Researcher: How does a nanobody grip a helical surface where greasy side chains lie beside acidic and basic ones? The target is a DNA-packaging protein from Oscillospiraceae.

Target: MLTVQDLRAYLRLTSDKLDQEIQDTMDAAKLDLASAGMNDVDNALVDMAIKLYARWKFNYADKADQYRRDYQELKAALALVYPQGEEDQNV

Starting nanobody: QVQLVETGGGLVQPGGSLRLSCTASGFTFSDYSVTWYRQAPGKQRELVAVILLVDDSTNYTDSVRGRFTISRDNTKNMVYLQMNSLKPEDTAVYYCNVEGGFSWGQGTQVTVSS

Predicted complex (target, then binder):
């Protein structure tokens, strides 16, 4: 349910001039999360991971390193609860 | 050696409140994001709440949003989960963990039943 408009606001941007870059960043985050087993589901914690990824990539408030760490830690925490059993091999 | 100990669970009536505590030995919480998980009998473990490094930002799974509050006190090296308006579906063993990488503790049982 996370939208480009949501991320634009989260990045504190007031124009749509970067919306394509925001969309590309969302797509990259979703691919990275999917490789760890978190497919595109309606989940507020997965949405938070995407928000952190965006702040990392846009160097929000000059804190990119902190957002990168938070992204990677939340991704690892989520991966503990996303089963990757034999029956669910993206298959 | 890193150890996490969860306390504060118990039996409570629906609508009641409990505060869970997570204490750590062998490391300091201020260096990590901290996550509360829960596991009900016969169910998968689920992520309940997270408190992040940047500005102690918090988030929650939808089923507890508005009822549960995660917080940390770095002066005491503790993390808490305040649980209000408890429901029978909150019945589970609750665990804290960091970075998703440490061994699980024993957890603390929360039972919501009339």
């Amino acid at each position: 349910m996370l939208t480009v408009q949501d991320l634009r606001a989260y990045l504190r941007l007031t124009s749509d001039k970067l919306d394509q870059e925001i969309q590309d960043t969302m797509d990259a985050a979703k691919l990275d999360l999917a490789s760890a087993g978190m497919n595109d589901v309606d989940n507020a914690l997965v949405d938070m991971a995407i928000k952190l990824y965006a702040r990392w990539k846009f160097n929000y408030a000059d804190k990119a390193d902190q957002y990168r760490r938070d992204y990677q830690e939340l991704k690892a925490a989520l991966a503990l609860v996303y089963p990757q059993g034999e029956e669910d091999q993206n298959v | 050696q890193v150890q996490l100990v969860e306390t504060g669970g118990g039996l409570v009536q629906p609508g009641g409140s409990l505060r869970l505590s997570c204490t750590a030995s062998g490391f300091t919480f201020s260096d990590y994001s901290v996550t509360w998980y829960r596991q009900a009998p016969g169910k998968q473990r689920e992520l309940v709440a997270v408190i992040l490094l940047v500005d102690d930002s918090t988030n929650y799974t939808d089923s507890v949003r508005g009822r549960f509050t995660i917080s940390r006190d770095n002066t005491k090296n503790m993390v808490y989960l305040q649980m209000n308006s408890l429901k029978p579906e909150d019945t589970a063993v609750y665990y804290c963990n960091v970075e998703g990488g440490f061994s699980w503790g024993q957890g603390t049982q929360v039972t919501v039943s009339s």

Modeller: It has to cover the nonpolar patches while accommodating the charges. All structures and outcomes here are computed, with no binding measured experimentally. Numbering is sequential along each chain, without an antibody scheme, and each design is compared with the best so far, the template.

Researcher: What happens with glutamate 99 to tyrosine and glycine 100 to asparagine, in CDR3?

Modeller: Predicted binding is about unchanged, so the template stays. Glu99 sits near the target's like-charged Glu73, while Gly100 grazes its Ala76, Ala77 and Leu80. The acid goes, but neither replacement finds a steady contact.

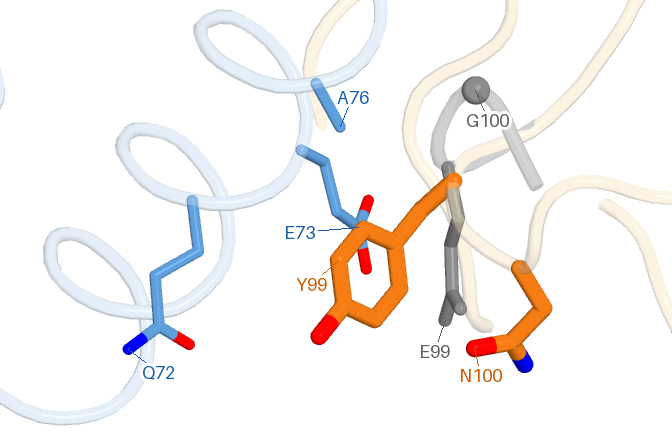
Tyr99 and Asn100 near target Gln72, Glu73 and Ala76, with the old binder overlaid on the new pose; old side chains are gray, new ones orange and target residues blue. Dashes in these pictures mark polar contacts in a single prediction; the description keeps to bonds found in a majority of the models.

Researcher: And leucine 53 to lysine in CDR2, with glycine 100 to phenylalanine?

Modeller: That design is far less likely to bind, by the model, and has no reliable pose. Leu53 lies against the target's Arg69, its backbone hydrogen-bonded to Asp70. Lysine might repel that arginine, or phenylalanine might crowd the helix.

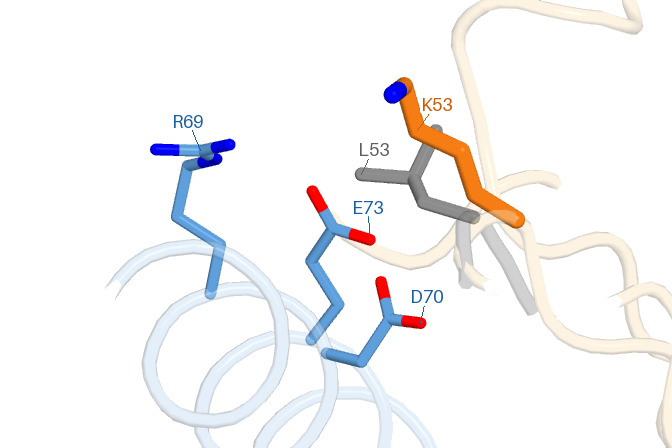
Leucine 53 to lysine, with target Arg69, Asp70 and Glu73.

Researcher: What about glutamate 99 to glutamine and glycine 100 to serine?

Modeller: The pair is predicted to improve binding and becomes the template. Gln99 brushes the target's Glu73 without repelling it, and Ser100 has no steady partner. Charge relief may contribute, though it brought no gain with tyrosine and asparagine. The binder's Ser33 and Tyr37 actually lose hydrogen bonds, so contacts explain little.

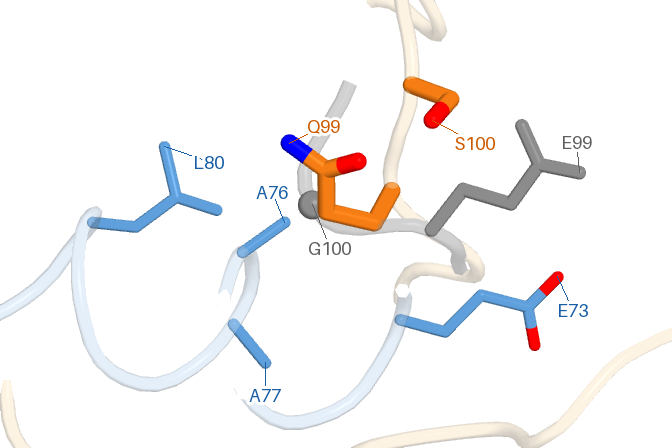
Gln99 and Ser100 with target Glu73, Ala76, Ala77 and Leu80.

Researcher: How does asparagine 59 to arginine fare, in CDR2?

Modeller: It is expected to hurt badly, and the model cannot place the binder with confidence. Asn59 hydrogen-bonds to the target's Ala44 backbone and rests on Leu45 and Met48. A long, charged side chain probably fits that largely nonpolar spot poorly.

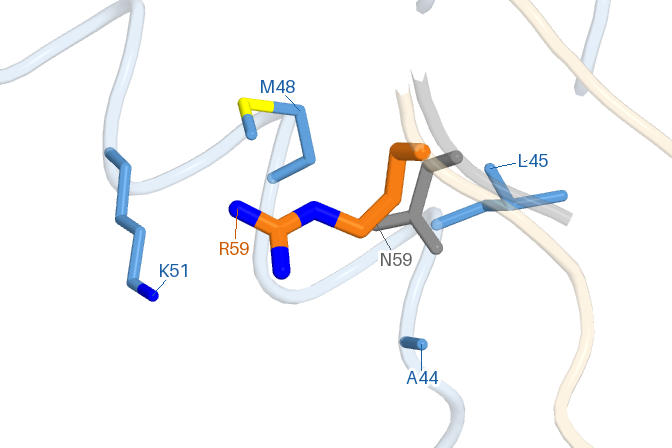
Asparagine 59 to arginine, with target Ala44, Leu45, Met48 and Lys51.

Researcher: Also in CDR2, valine 54 to arginine with serine 57 to isoleucine?

Modeller: This ranks far worse. Val54 nestles against the target's Gln66, Tyr67 and Asp70. Arginine still meets the first two and forms a salt bridge with Asp70, but the backbone hydrogen bonds from binder positions 53 and 54 to that aspartate disappear. Ile57, like serine, only skims target Met48. The salt bridge may come at the cost of the loop's seating.

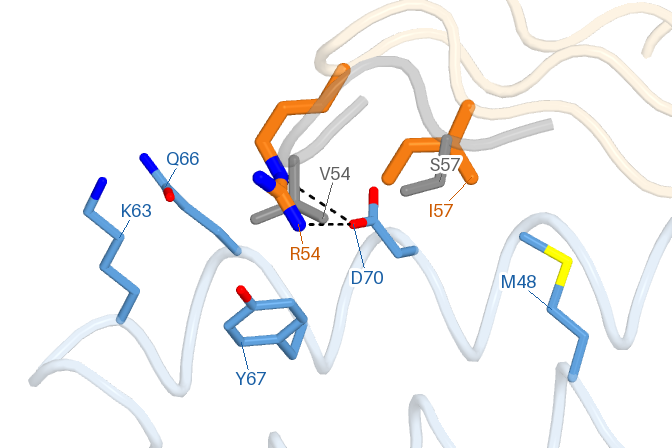
Arg54 and Ile57 with target Met48, Lys63, Gln66, Tyr67 and Asp70.

Researcher: Valine 54 to glutamate, then, with glutamine 99 to isoleucine?

Modeller: Binding is predicted to be much weaker, with no trustworthy pose. Glutamate would bring an acid to where valine meets the target's Asp70, a plausible repulsion. Losing Gln99, beside target Glu73, could also contribute.

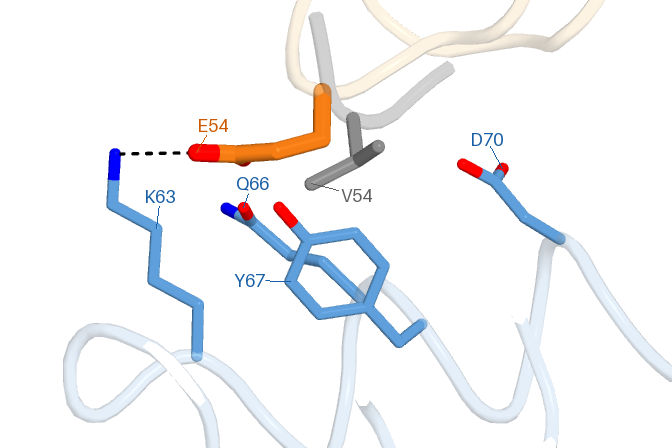
Valine 54 to glutamate, with target Lys63, Gln66, Tyr67 and Asp70.

Researcher: What does leucine 52 to isoleucine do in CDR2?

Modeller: It is predicted to impair binding. Both side chains touch the target's Met48, Leu52 and Asp70, so the contacts offer no clear reason. Branching nearer the backbone may worsen the fit.

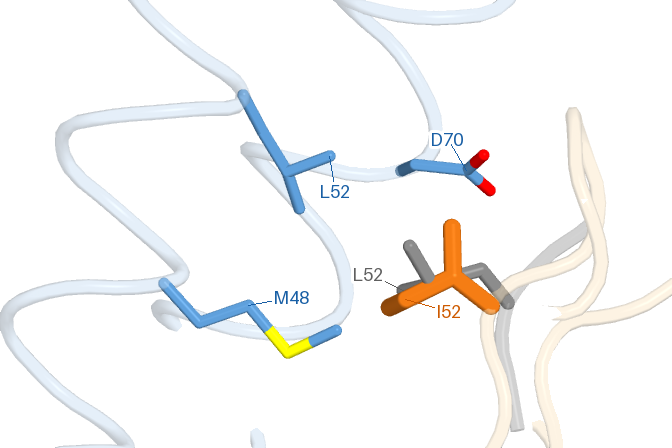
Binder Ile52 with target Met48, Leu52 and Asp70.

Researcher: And leucine 52 to lysine?

Modeller: By the model, binding becomes far less likely, and no dependable pose emerges. Although the target's Asp70 is near, lysine would put a charge against its Met48 and Leu52, presumably a costly replacement for leucine's nonpolar packing.

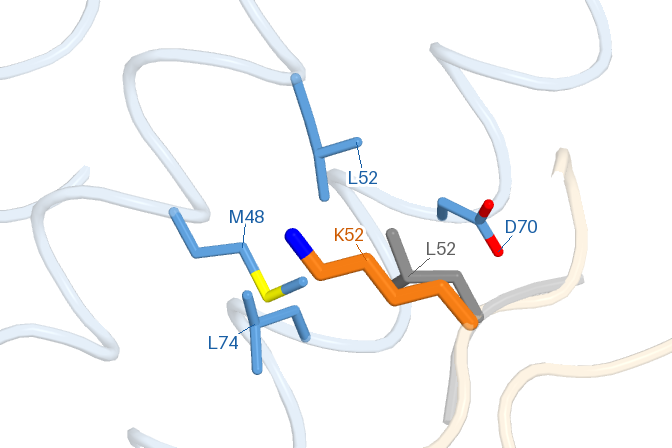
Binder Lys52 overlaid on the earlier pose, with target Met48, Leu52, Asp70 and Leu74.

Researcher: Suppose we combine threonine 35 to tyrosine, in CDR1, with leucine 53 to lysine?

Modeller: The combination ranks worse. Thr35 only grazes the target's Ala77, whereas tyrosine presses on it and Leu74, hydrogen-bonding to the latter's backbone. Lys53, however, brings positive charge near target Arg69 and loses the backbone bond to Asp70. The binder's Asp31 also releases Arg69. Those losses may outweigh the new packing.

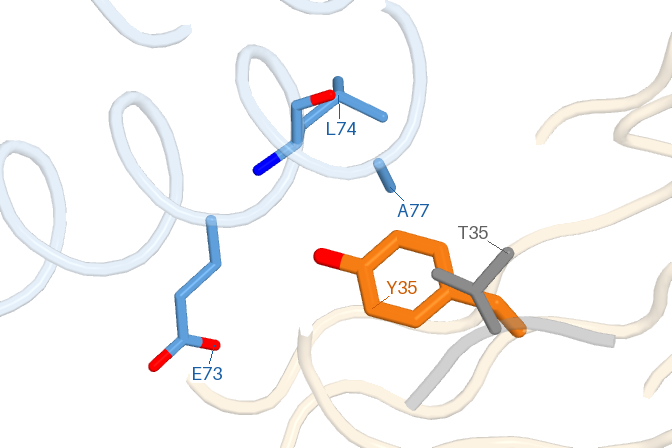
Tyr35 with target Glu73, Leu74 and Ala77.

Researcher: What about leucine 53 to serine?

Modeller: This design is predicted to bind more tightly and becomes the template. Serine gives up packing on the target's Arg69, but keeps the backbone bond to Asp70 and adds another through its hydroxyl. A small donor seems to suit that carboxylate. The binder's Ser33 and Tyr37 also regain hydrogen bonds, to target Asp70 and the Ala77 backbone respectively.

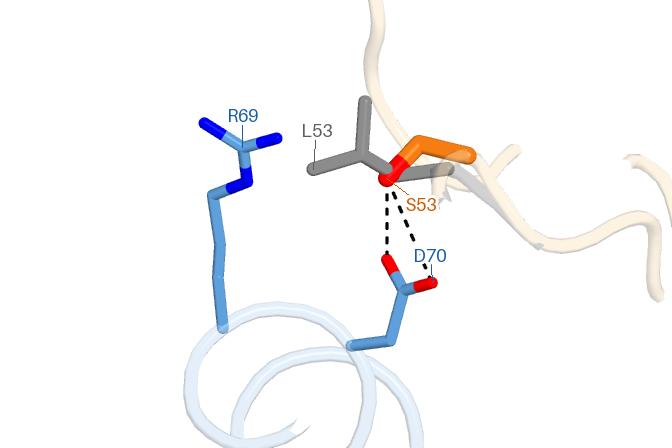
Ser53 with target Arg69 and Asp70.

Researcher: Serine 57 to phenylalanine, together with serine 100 to glycine?

Modeller: These are expected to hurt. Where Ser57 skims the target's Met48, the ring makes only glancing contact with Tyr10, Met48 and Arg55. Position 100 has no steady partner either way. Poorly buried bulk or a looser CDR3 could be responsible, but the contacts don't settle it.

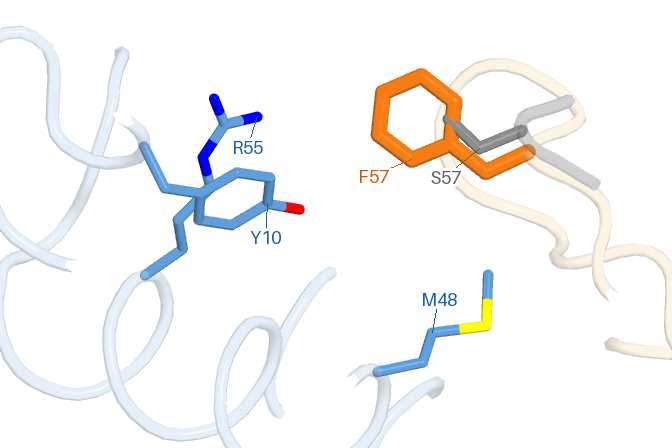
Phe57 with target Tyr10, Met48 and Arg55.

Researcher: How about serine 33 to alanine in CDR1 and phenylalanine 102 to glycine in CDR3?

Modeller: Together they are expected to help, and both enter the template. Ser33 hydrogen-bonds to the target's Asp70 and Glu73, which alanine scarcely reaches. Position 102 makes no steady contact before or after. Yet the backbones of binder Gln99 and Ser100 now bond to Glu73. The smaller residues may let CDR3 settle closer, though neither can be credited alone.

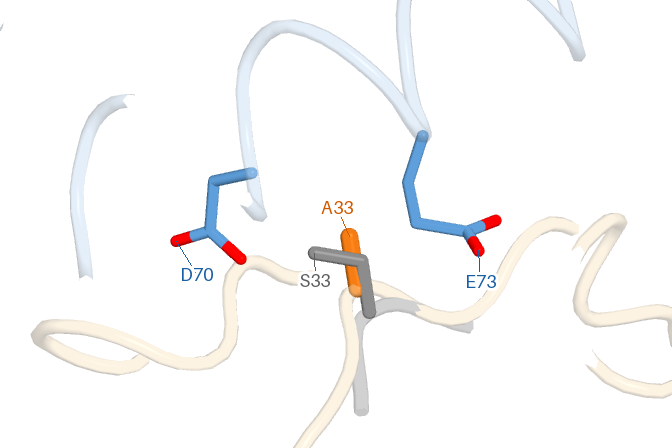
Ala33 with target Asp70 and Glu73.

Researcher: And aspartate 31 to glutamate in CDR1, with glutamine 99 to arginine?

Modeller: That ranks about level, leaving the template as it is. Positions 31 and 99 keep their bonds to the target's Arg69 and Glu73 respectively, perhaps because both use the backbone. Arg99 adds target Ala77 to glutamine's packing on Ala76 and Leu80, but forms no salt bridge.

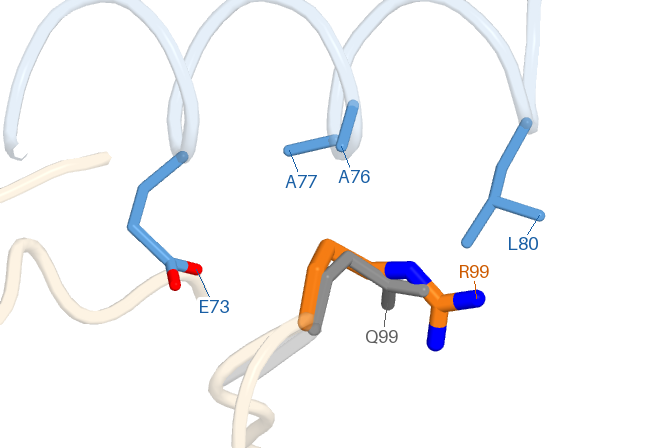
Arg99 with target Glu73, Ala76, Ala77 and Leu80.

Researcher: What does threonine 35 to serine do?

Modeller: It is expected neither to help nor to hurt, so threonine stays. Without the methyl group, what is now firm packing on the target's Ala77 becomes a light touch, while binder Val50 gains contact with target Met48. That methyl seems dispensable.

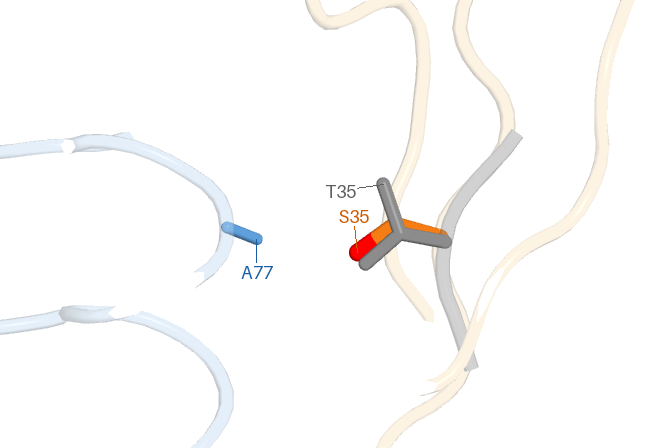
Ser35 with target Ala77.

Researcher: And threonine 35 to tyrosine with valine 50 to isoleucine, in CDR2?

Modeller: The design is predicted to bind far more weakly. Tyr35 extends beyond the target's Ala77 to Glu73 and Leu74, bonding to the leucine's backbone. Ile50 adds target Met48 to valine's contact with Leu74. But the binder's framework Tyr37 loses its hold on Ala77 and Leu80, suggesting that the added bulk props the surfaces apart.

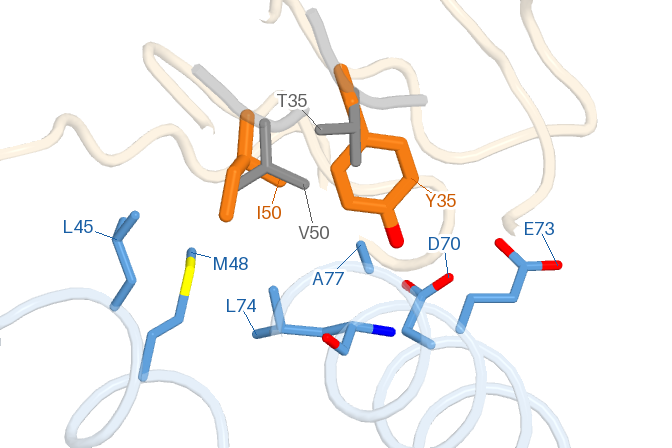
Tyr35 and Ile50 with target Leu45, Met48, Asp70, Glu73, Leu74 and Ala77.

Researcher: What about leucine 52 to glutamate?

Modeller: It is predicted to impair binding severely, leaving the pose uncertain. An acid would replace leucine against the target's nonpolar Met48 and Leu52, and probably repel its Asp70.

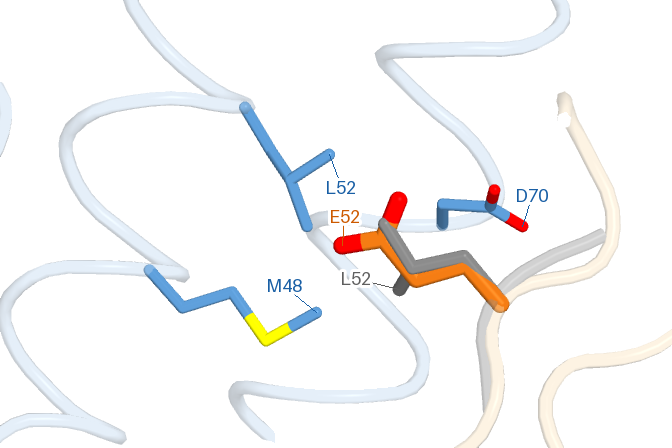
Leucine 52 to glutamate in the binder, with target Met48, Leu52 and Asp70.

Researcher: Which design comes out best overall?

Modeller: The one carrying Ala33, Ser53, Gln99, Ser100 and Gly102. It ranks far better than the start, with a confidently predicted interface.

Its sequence: QVQLVETGGGLVQPGGSLRLSCTASGFTFSDYAVTWYRQAPGKQRELVAVILSVDDSTNYTDSVRGRFTISRDNTKNMVYLQMNSLKPEDTAVYYCNVQSGGSWGQGTQVTVSS

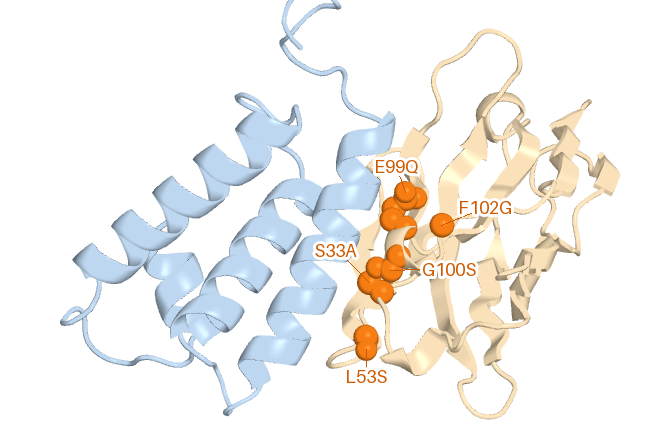
The whole final complex, with the target pale blue, the binder pale orange and side chains that differ from the start as orange spheres.

Researcher: So what does this target want from a binder?

Modeller: The predictions favor nonpolar cover for its greasy patch. The binder's framework Tyr37, Leu47 and Trp104 cover target Leu45, Ala77, Leu78, Leu80 and Val81, while its Val50 meets Leu74. Binder position 52 prefers leucine even to isoleucine, and compact Asn59 suits the spot by target Ala44 and Met48.

The target's charges are met mostly by backbone: Arg69 by binder Asp31, Asp70 by Ser53 and Val54, and Glu73 by Gln99 and Ser100, whose hydroxyl also bonds. The favored designs have a small polar residue at 53, valine at 54 and small residues at 35, and pair alanine at 33 with glycine at 102.

The predictions argue against either charge at 52 and arginine at 59. Designs with charge at 54, lysine at 53, or bulk at 35 or 57 also rank worse, though always alongside another substitution.